# Minibinder mutations against a DUF4065 domain-containing protein

The target is a DUF4065 domain-containing protein from Eubacteriales.

Target sequence: MWMAFRKNIAFSDNYVTINLKGGECMQREYPVLSLSNYICSTTADDGRTVTNLQLQKILYYIQGYFMRCLDSLAFDEDIYNWQYGPVVPEAYFEYNVNLSNPINNIDVTAANEFGNSLRIDSKAFNLLHKVLNKCLLYSARQLVSMTHKEDPWKNTASRQMISKNAIKRFFACNDPLGLDS

Starting binder sequence: MIDYEGLTPEEKVEKYKRSTKAQMRQFKKDFTGDESDSEADAETEAMMPPKVLELMMKHLQKMPREFAEALQ

Folding the sequences together gives this model.
Amino acid sequence: MWMAFRKNIAFSDNYVTINLKGGECMQREYPVLSLSNYICSTTADDGRTVTNLQLQKILYYIQGYFMRCLDSLAFDEDIYNWQYGPVVPEAYFEYNVNLSNPINNIDVTAANEFGNSLRIDSKAFNLLHKVLNKCLLYSARQLVSMTHKEDPWKNTASRQMISKNAIKRFFACNDPLGLDS
Amino acid sequence: MIDYEGLTPEEKVEKYKRSTKAQMRQFKKDFTGDESDSEADAETEAMMPPKVLELMMKHLQKMPREFAEALQ
């Protein structure tokens, strides 16, 4: 396995893990890759860019605020406790081809379809954009620093999964982006 | 996304290999905080939860297939 990792062996086309929760595209537990693509597309429409590191923090804050404000997950994929803050590995590896550069592998058609479905759930739409717009006021480095001060990152063993309960508990009692002010 | 525009099949293979190496260096930095230019190694792998390793390997396997199809 490790040798295959280092030598780029053949291949599988079963990489897509999207299984829509309950068979309904409008449920709040979105496939994280669909959500990520939407975030990248809507940010680009505003003439701005997002890097992989920024995207991971945006996903973390969206998840936390969905738990806080909507009592639901934004996505079911797990968040992990990496050195530069919380990371969703499914999204990380999708965008790692860009290295630290702005993400440019965007499917505009899929993002538009996701956005149309998201708008039907006005509470989720408004919350997602409120979180996104607030996160975009910070640099990637600032977002990393913020997450390092928060209990989910501080209290999880290095490189291990950050439990959904740890995220839920923290966002139930704390408003790290100041969205309630 | 790797830009292959204007490349011969041989140049695509070499660009793919260089991109994969750069991605593994970037991953090591992001995962461990080690800012050296060394690639991920056995020590890095030992730190990975099984699910993270599985996801990384699936991603690496996808890349060679896209490339092999382009060459055929």
């Amino acid at each position: 396995m490790w040798m295959a990792f280092r030598k780029n062996i053949a291949f599988s086309d079963n990489y897509v893990t999207i299984n829509l929760k309950g068979g309904e595209c409008m449920q709040r537990e979105y496939p994280v890759l669909s959500l990520s693509n939407y975030i990248c597309s809507t940010t680009a429409d505003d003439g701005r860019t997002v890097t992989n590191l920024q995207l991971q923090k945006i996903l973390y804050y969206i998840q936390g605020y969905f738990m806080r404000c909507l009592d639901s997950l934004a996505f079911d994929e797990d968040i992990y406790n990496w050195q530069y803050g919380p990371v969703v590995p499914e999204a990380y590896f999708e965008y790692n081809v860009n290295l630290s550069n702005p993400i440019n592998n965007i499917d505009v058609t899929a993002a538009n379809e996701f956005g149309n479905s998201l708008r039907i759930d006005s509470k989720a739409f408004n919350l997602l954009h409120k979180v996104l717009n607030k996160c975009l006021l910070y640099s990637a480095r600032q977002l990393v620093s913020m997450t390092h001060k928060e209990d989910p990152w501080k209290n999880t063993a290095s490189r291990q999964m950050i439990s959904k309960n740890a995220i839920k508990r923290f966002f139930a009692c704390n408003d790290p982006l100041g969205l309630d002010s | 996304m790797i830009d292959y525009e204007g490349l011969t099949p041989e140049e695509k293979v070499e660009k793919y290999k260089r991109s994969t190496k750069a991605q593994m260096r970037q991953f090591k930095k992001d995962f461990t905080g080690d800012e050296s230019d060394s690639e991920a190694d056995a020590e890095t792998e030992a730190m990975m939860p099984p699910k993270v390793l599985e996801l990384m390997m699936k991603h690496l396997q996808k890349m060679p297939r896209e490339f092999a199809e382009a060459l055929q």

All structures and outcomes described here are computed predictions, not laboratory measurements.

## Step 1: R65Y

Against the target, R65Y makes for an essentially unchanged binder in the prediction. Position 65 sits in the binder's third helix, where neither arginine nor tyrosine keeps contact with the target. The starting design remains the current lead.

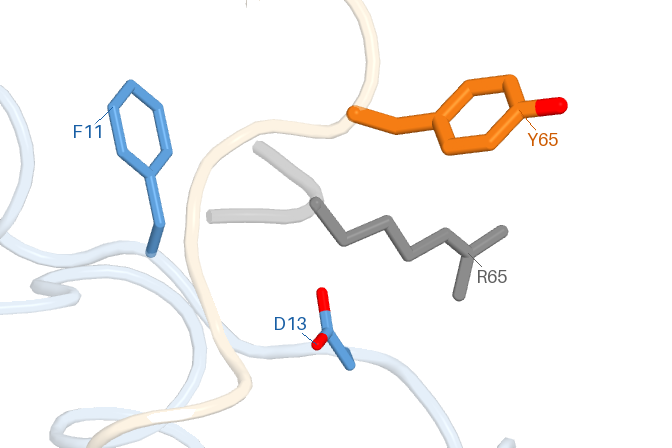
R65Y near target F11 and D13, with the old side chain in gray, the new one in orange and target residues in blue. The close-ups each come from a single predicted structure, whose polar contacts are dashed; some don't hold up in repeat predictions, and the text doesn't count them.

## Step 2: Q61E and K62R

According to the prediction, Q61E and K62R make the binder no better or worse at holding the target. Both lie in helix 3, and position 61 has no lasting contact before or after. K62 only grazes target E94, whereas R62 forms a salt bridge with it. The charge pair brings no evident net gain, and neither mutation is kept.

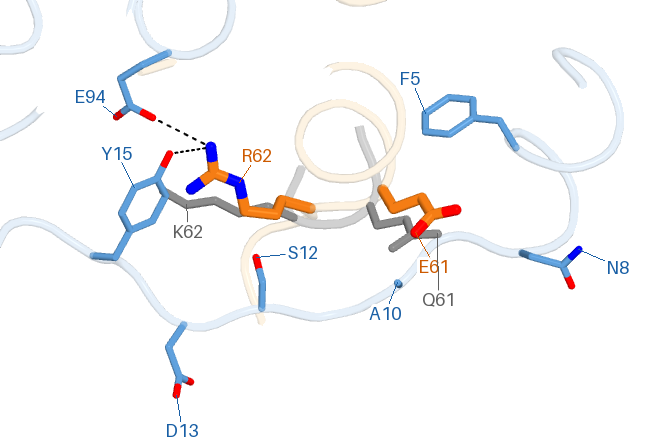
Q61E and K62R, with target residues including S12, Y15 and E94.

## Step 3: E45L and K62R

A quick pass on E45L with K62R suggests that the pair is neutral for predicted binding. Position 45, in helix 2, does not engage the target as either residue. R62 again pairs with target E94, perhaps gaining little because water competes for both charges. The current lead stays.

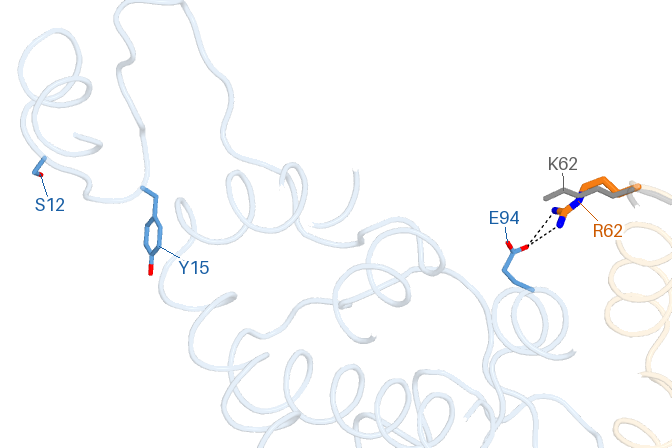
K62R with target S12, Y15 and E94.

## Step 4: D30P

With D30P, predicted affinity for the target worsens sharply. In helix 1, D30 rests against target Y92 and hydrogen-bonds to it. The proline variant cannot be placed reliably on the target, so its contacts are unknown. Proline removes the carboxylate and the backbone NH, which probably costs the hydrogen bond and distorts the helix. The mutation is dropped.

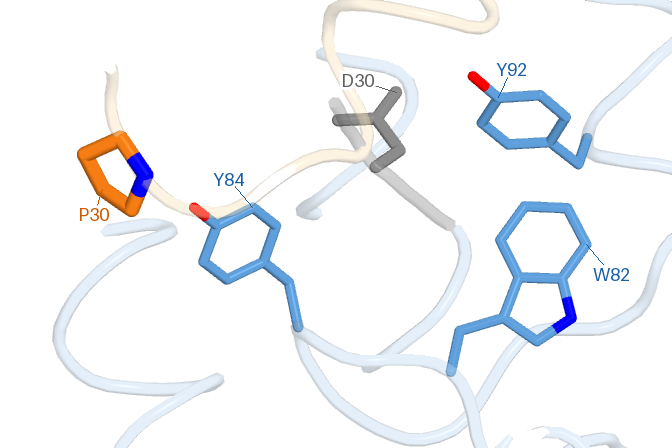
D30P overlaid on the earlier design's pose, with target W82, Y84 and Y92.

## Step 5: I2R and A22I

Against the target, I2R and A22I make for a binder of about the same predicted strength. Loop residue I2 lies against target V97, a contact that arginine gives up. In helix 1, I22 touches target L99 as alanine does, and the binder shifts its position. Either both changes matter little or they offset each other. Neither is carried forward.

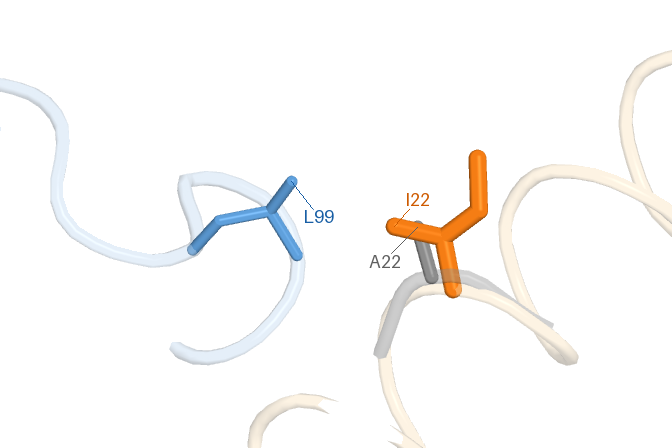
A22I beside target L99.

## Step 6: Y16F and H59R

According to the prediction, Y16F and H59R make the binder far worse at holding the target. Position 16, in helix 1, has no stable contact in either form. In helix 3, H59 lies against target F93 and hydrogen-bonds to its backbone. R59 instead touches target L33 and forms a salt bridge with target E94, with the binder docked differently. The long, charged arginine seems a poor substitute for the compact ring, though Y16F may contribute. Both are discarded.

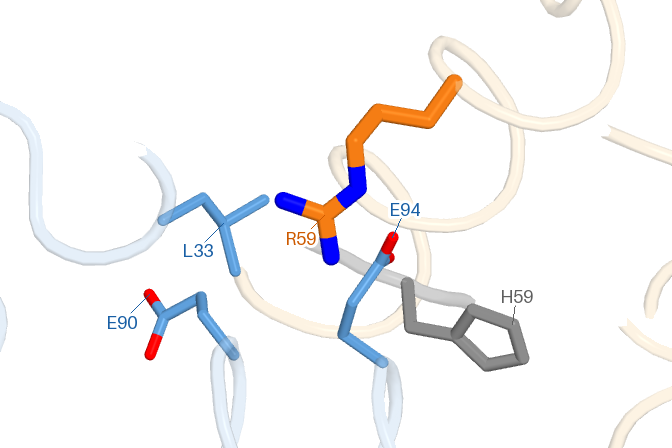
H59R with target L33, E90 and E94, the old binder overlaid on the new pose.

## Step 7: F67L

On a quick pass, F67L seems to help predicted binding. Neither phenylalanine nor leucine at this helix 3 position makes a lasting target contact, so the contacts do not explain the gain. The F67L design becomes the current lead.

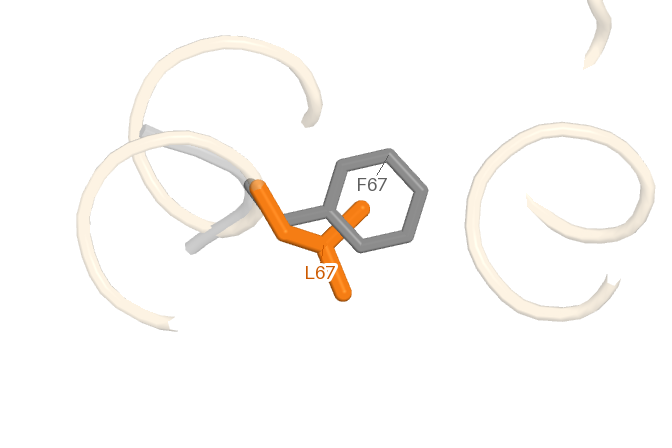
F67L, with no target residue near enough to draw.

## Step 8: A22P and K62Q

With A22P and K62Q, modelled affinity falls steeply. P22 still touches target L99, while Q62 loses the faint contact with target E94. Elsewhere, binder D30 meets target W82, binder K51 forms a salt bridge with target E90, and binder L60 reaches target F93. However, F93 loses its contact with binder V52 and its hydrogen bond with binder H59.

A proline straining helix 1 is a plausible cause, but the two mutations are not tested separately. Neither is kept.

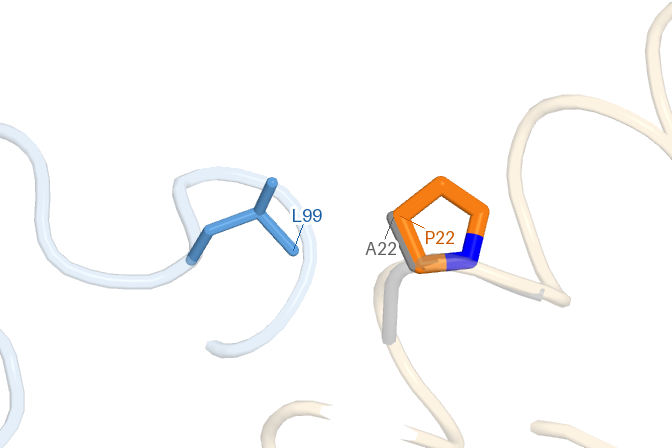
A22P beside target L99.

## Step 9: E39P

Against the target, E39P makes for a binder with roughly unchanged predicted affinity. Position 39 has no persistent contact before or after. Unlike the earlier prolines, this one falls in a loop, which may explain why it is tolerated. The current lead stands.

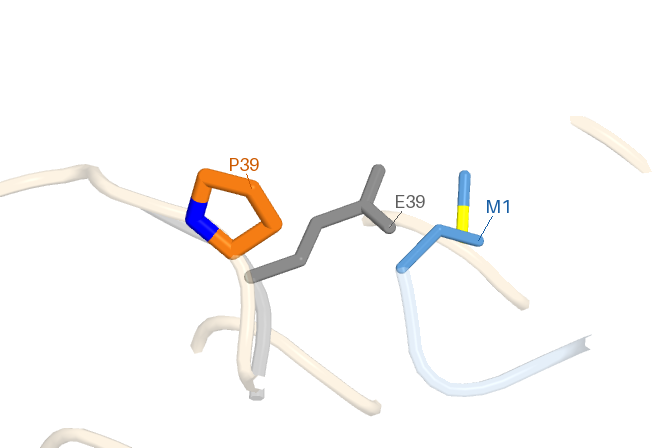
E39P near target M1, the old binder overlaid on the new pose.

## Step 10: I2F and F27T

According to the prediction, I2F and F27T leave the binder much worse at holding the target. F27, in helix 1, nestles against the target's aromatic W82, Y92 and F93. T27 touches target Y84 instead, in a different binding arrangement, and F2 loses the slight contact of I2 with target V97.

A small, polar threonine probably suits the aromatic patch poorly, although I2F may share the blame. The pair is dropped.

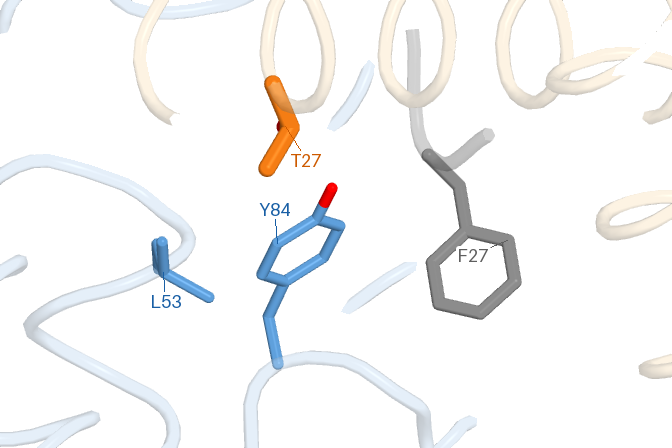
F27T with target L53 and Y84, the old binder overlaid on the new pose.

## Step 11: G33I

A quick pass on G33I points to a large loss in predicted binding. G33, in the loop after helix 1, only brushes target Q83 and Y84. Isoleucine presses against Q83, but two hydrogen bonds disappear: the backbone link from binder F31 to target Q83, and the bond from binder E35 to target Y84. Binder V52 also trades target F93 for W82 and P89.

This turn may need glycine's small size and flexibility to keep its neighbors aligned. G33 stays.

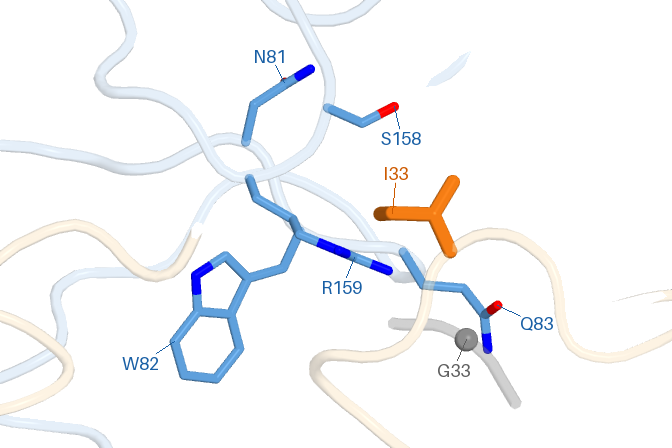
G33I with target residues including W82, Q83 and R159, the old binder overlaid on the new pose.

## Step 12: F27V and A40V

With F27V and A40V, predicted affinity improves. V27 keeps contact with target Y92 and F93 but no longer reaches W82. Binder D30 now lies against W82, and binder Q26 gains a backbone hydrogen bond to Y92. Loop position 40 has no stable target contact as either residue.

Valine is close to threonine in size but nonpolar, so it may suit the aromatic patch while letting helix 1 settle against it. Neither mutation is tested alone, so the credit goes to the pair. Both join F67L in the current lead.

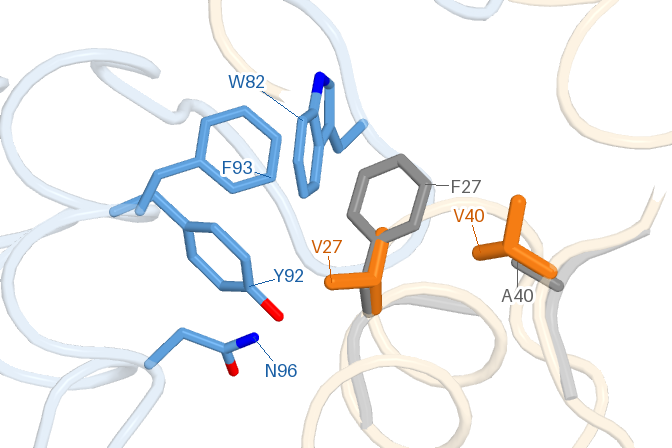
F27V and A40V, with target W82, Y92, F93 and N96.

## Step 13: F31T and P49Q

Against the target, F31T and P49Q are predicted to make for a far worse binder. F31, near the end of helix 1, lies against target W82 and R159, and its backbone hydrogen-bonds to target Q83 and R159. Loop residue P49 rests on target Y80 and Q160.

The variant has no dependable placement on the target. Replacing two nonpolar rings with polar side chains probably removes important packing, though their separate roles are unresolved. The current lead is retained.

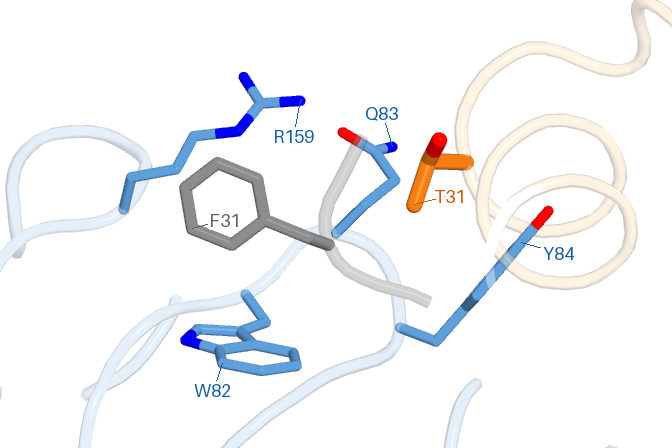
F31T overlaid on the earlier design's pose, with target W82, Q83, Y84 and R159.

## Step 14: I2M and F31Y

According to the prediction, I2M and F31Y weaken the binder's hold on the target. M2 gives up the marginal contact with target V97. Y31 still lies against target W82 and R159 but loses the backbone hydrogen bonds to Q83 and R159. Binder Q26 also loses its bond to target Y92, and binder P49 its contact with target Q160.

The added hydroxyl may nudge the backbone out of register, though an effect of I2M cannot be excluded. Neither mutation is kept.

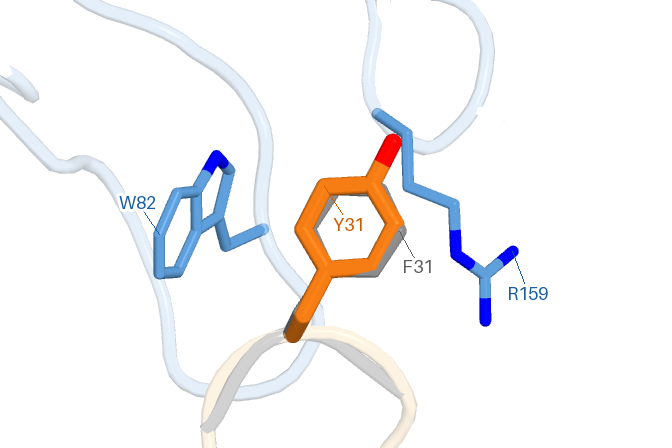
F31Y with target W82 and R159.

## Step 15: Q26F and L55W

On a quick pass, Q26F with L55W seems to hurt predicted binding. In helix 1, F26 keeps the backbone bond to target Y92 and the contact with target L99, and adds target S100. In helix 3, W55 touches target P89, E90 and F93, as leucine does.

Nearby, binder K29 reaches target Y84, and binder D30 gains backbone bonds with target Q83 and Y84. In exchange, binder V27 leaves target Y92, and binder T32 and G33 lose their backbone bonds to target R159 and Y84, respectively. One or both larger rings may displace the end of helix 1. The pair is dropped.

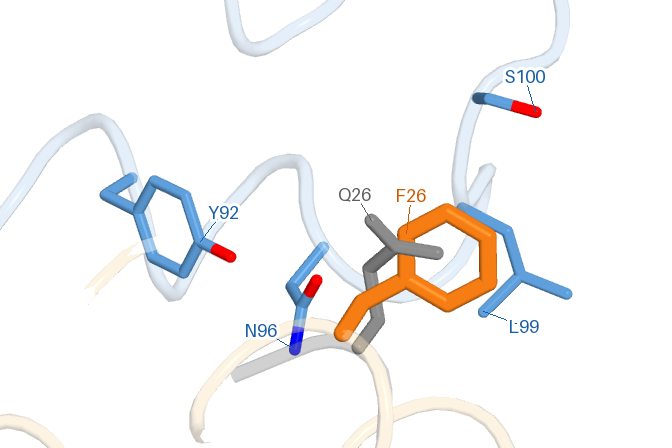
Q26F with target Y92, N96, L99 and S100, the old binder overlaid on the new pose.

## Final design

The best design is the lead from step 12, which carries F27V, A40V and F67L. It is predicted to bind far better than the starting design, and its interface is modelled with confidence.

Final sequence: MIDYEGLTPEEKVEKYKRSTKAQMRQVKKDFTGDESDSEVDAETEAMMPPKVLELMMKHLQKMPRELAEALQ

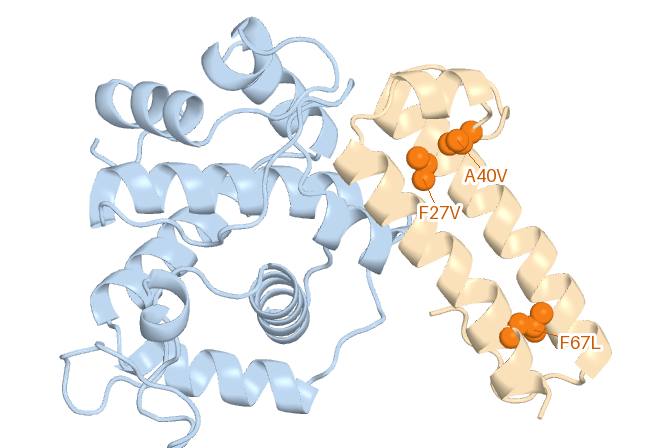
The final complex, with the target in pale blue, the binder in pale orange and the side chains changed by F27V, A40V and F67L as orange spheres.

## What this target wants from a binder

The predictions favor a binder that covers target W82, Y92 and F93 using helices 1 and 3. On helix 1, they favor a nonpolar residue at 27 (valine in the best design), aspartate at 30 to bond with target Y92, and phenylalanine at 31 against target W82 and R159. Glycine at 33 appears to preserve the neighboring hydrogen bonds to target Q83 and Y84. Binder A22, Q23 and Q26 together cover target N96, V97 and L99.

On helix 3, the modelled interface gathers nonpolar V52, L55 and M56 and the ring of H59 around target F93, while binder P49 rests on target Y80 and Q160. Positions without direct contacts also deserve attention, as F67L shows.

The predictions disfavor proline in helix 1 and isoleucine at 33. With less certainty, because they come from paired mutations, they also disfavor threonine at 27 or 31, tyrosine at 31, glutamine at 49, arginine at 59, and large aromatics at 26 and 55. No variant that adds a salt bridge to target E94 improves predicted binding.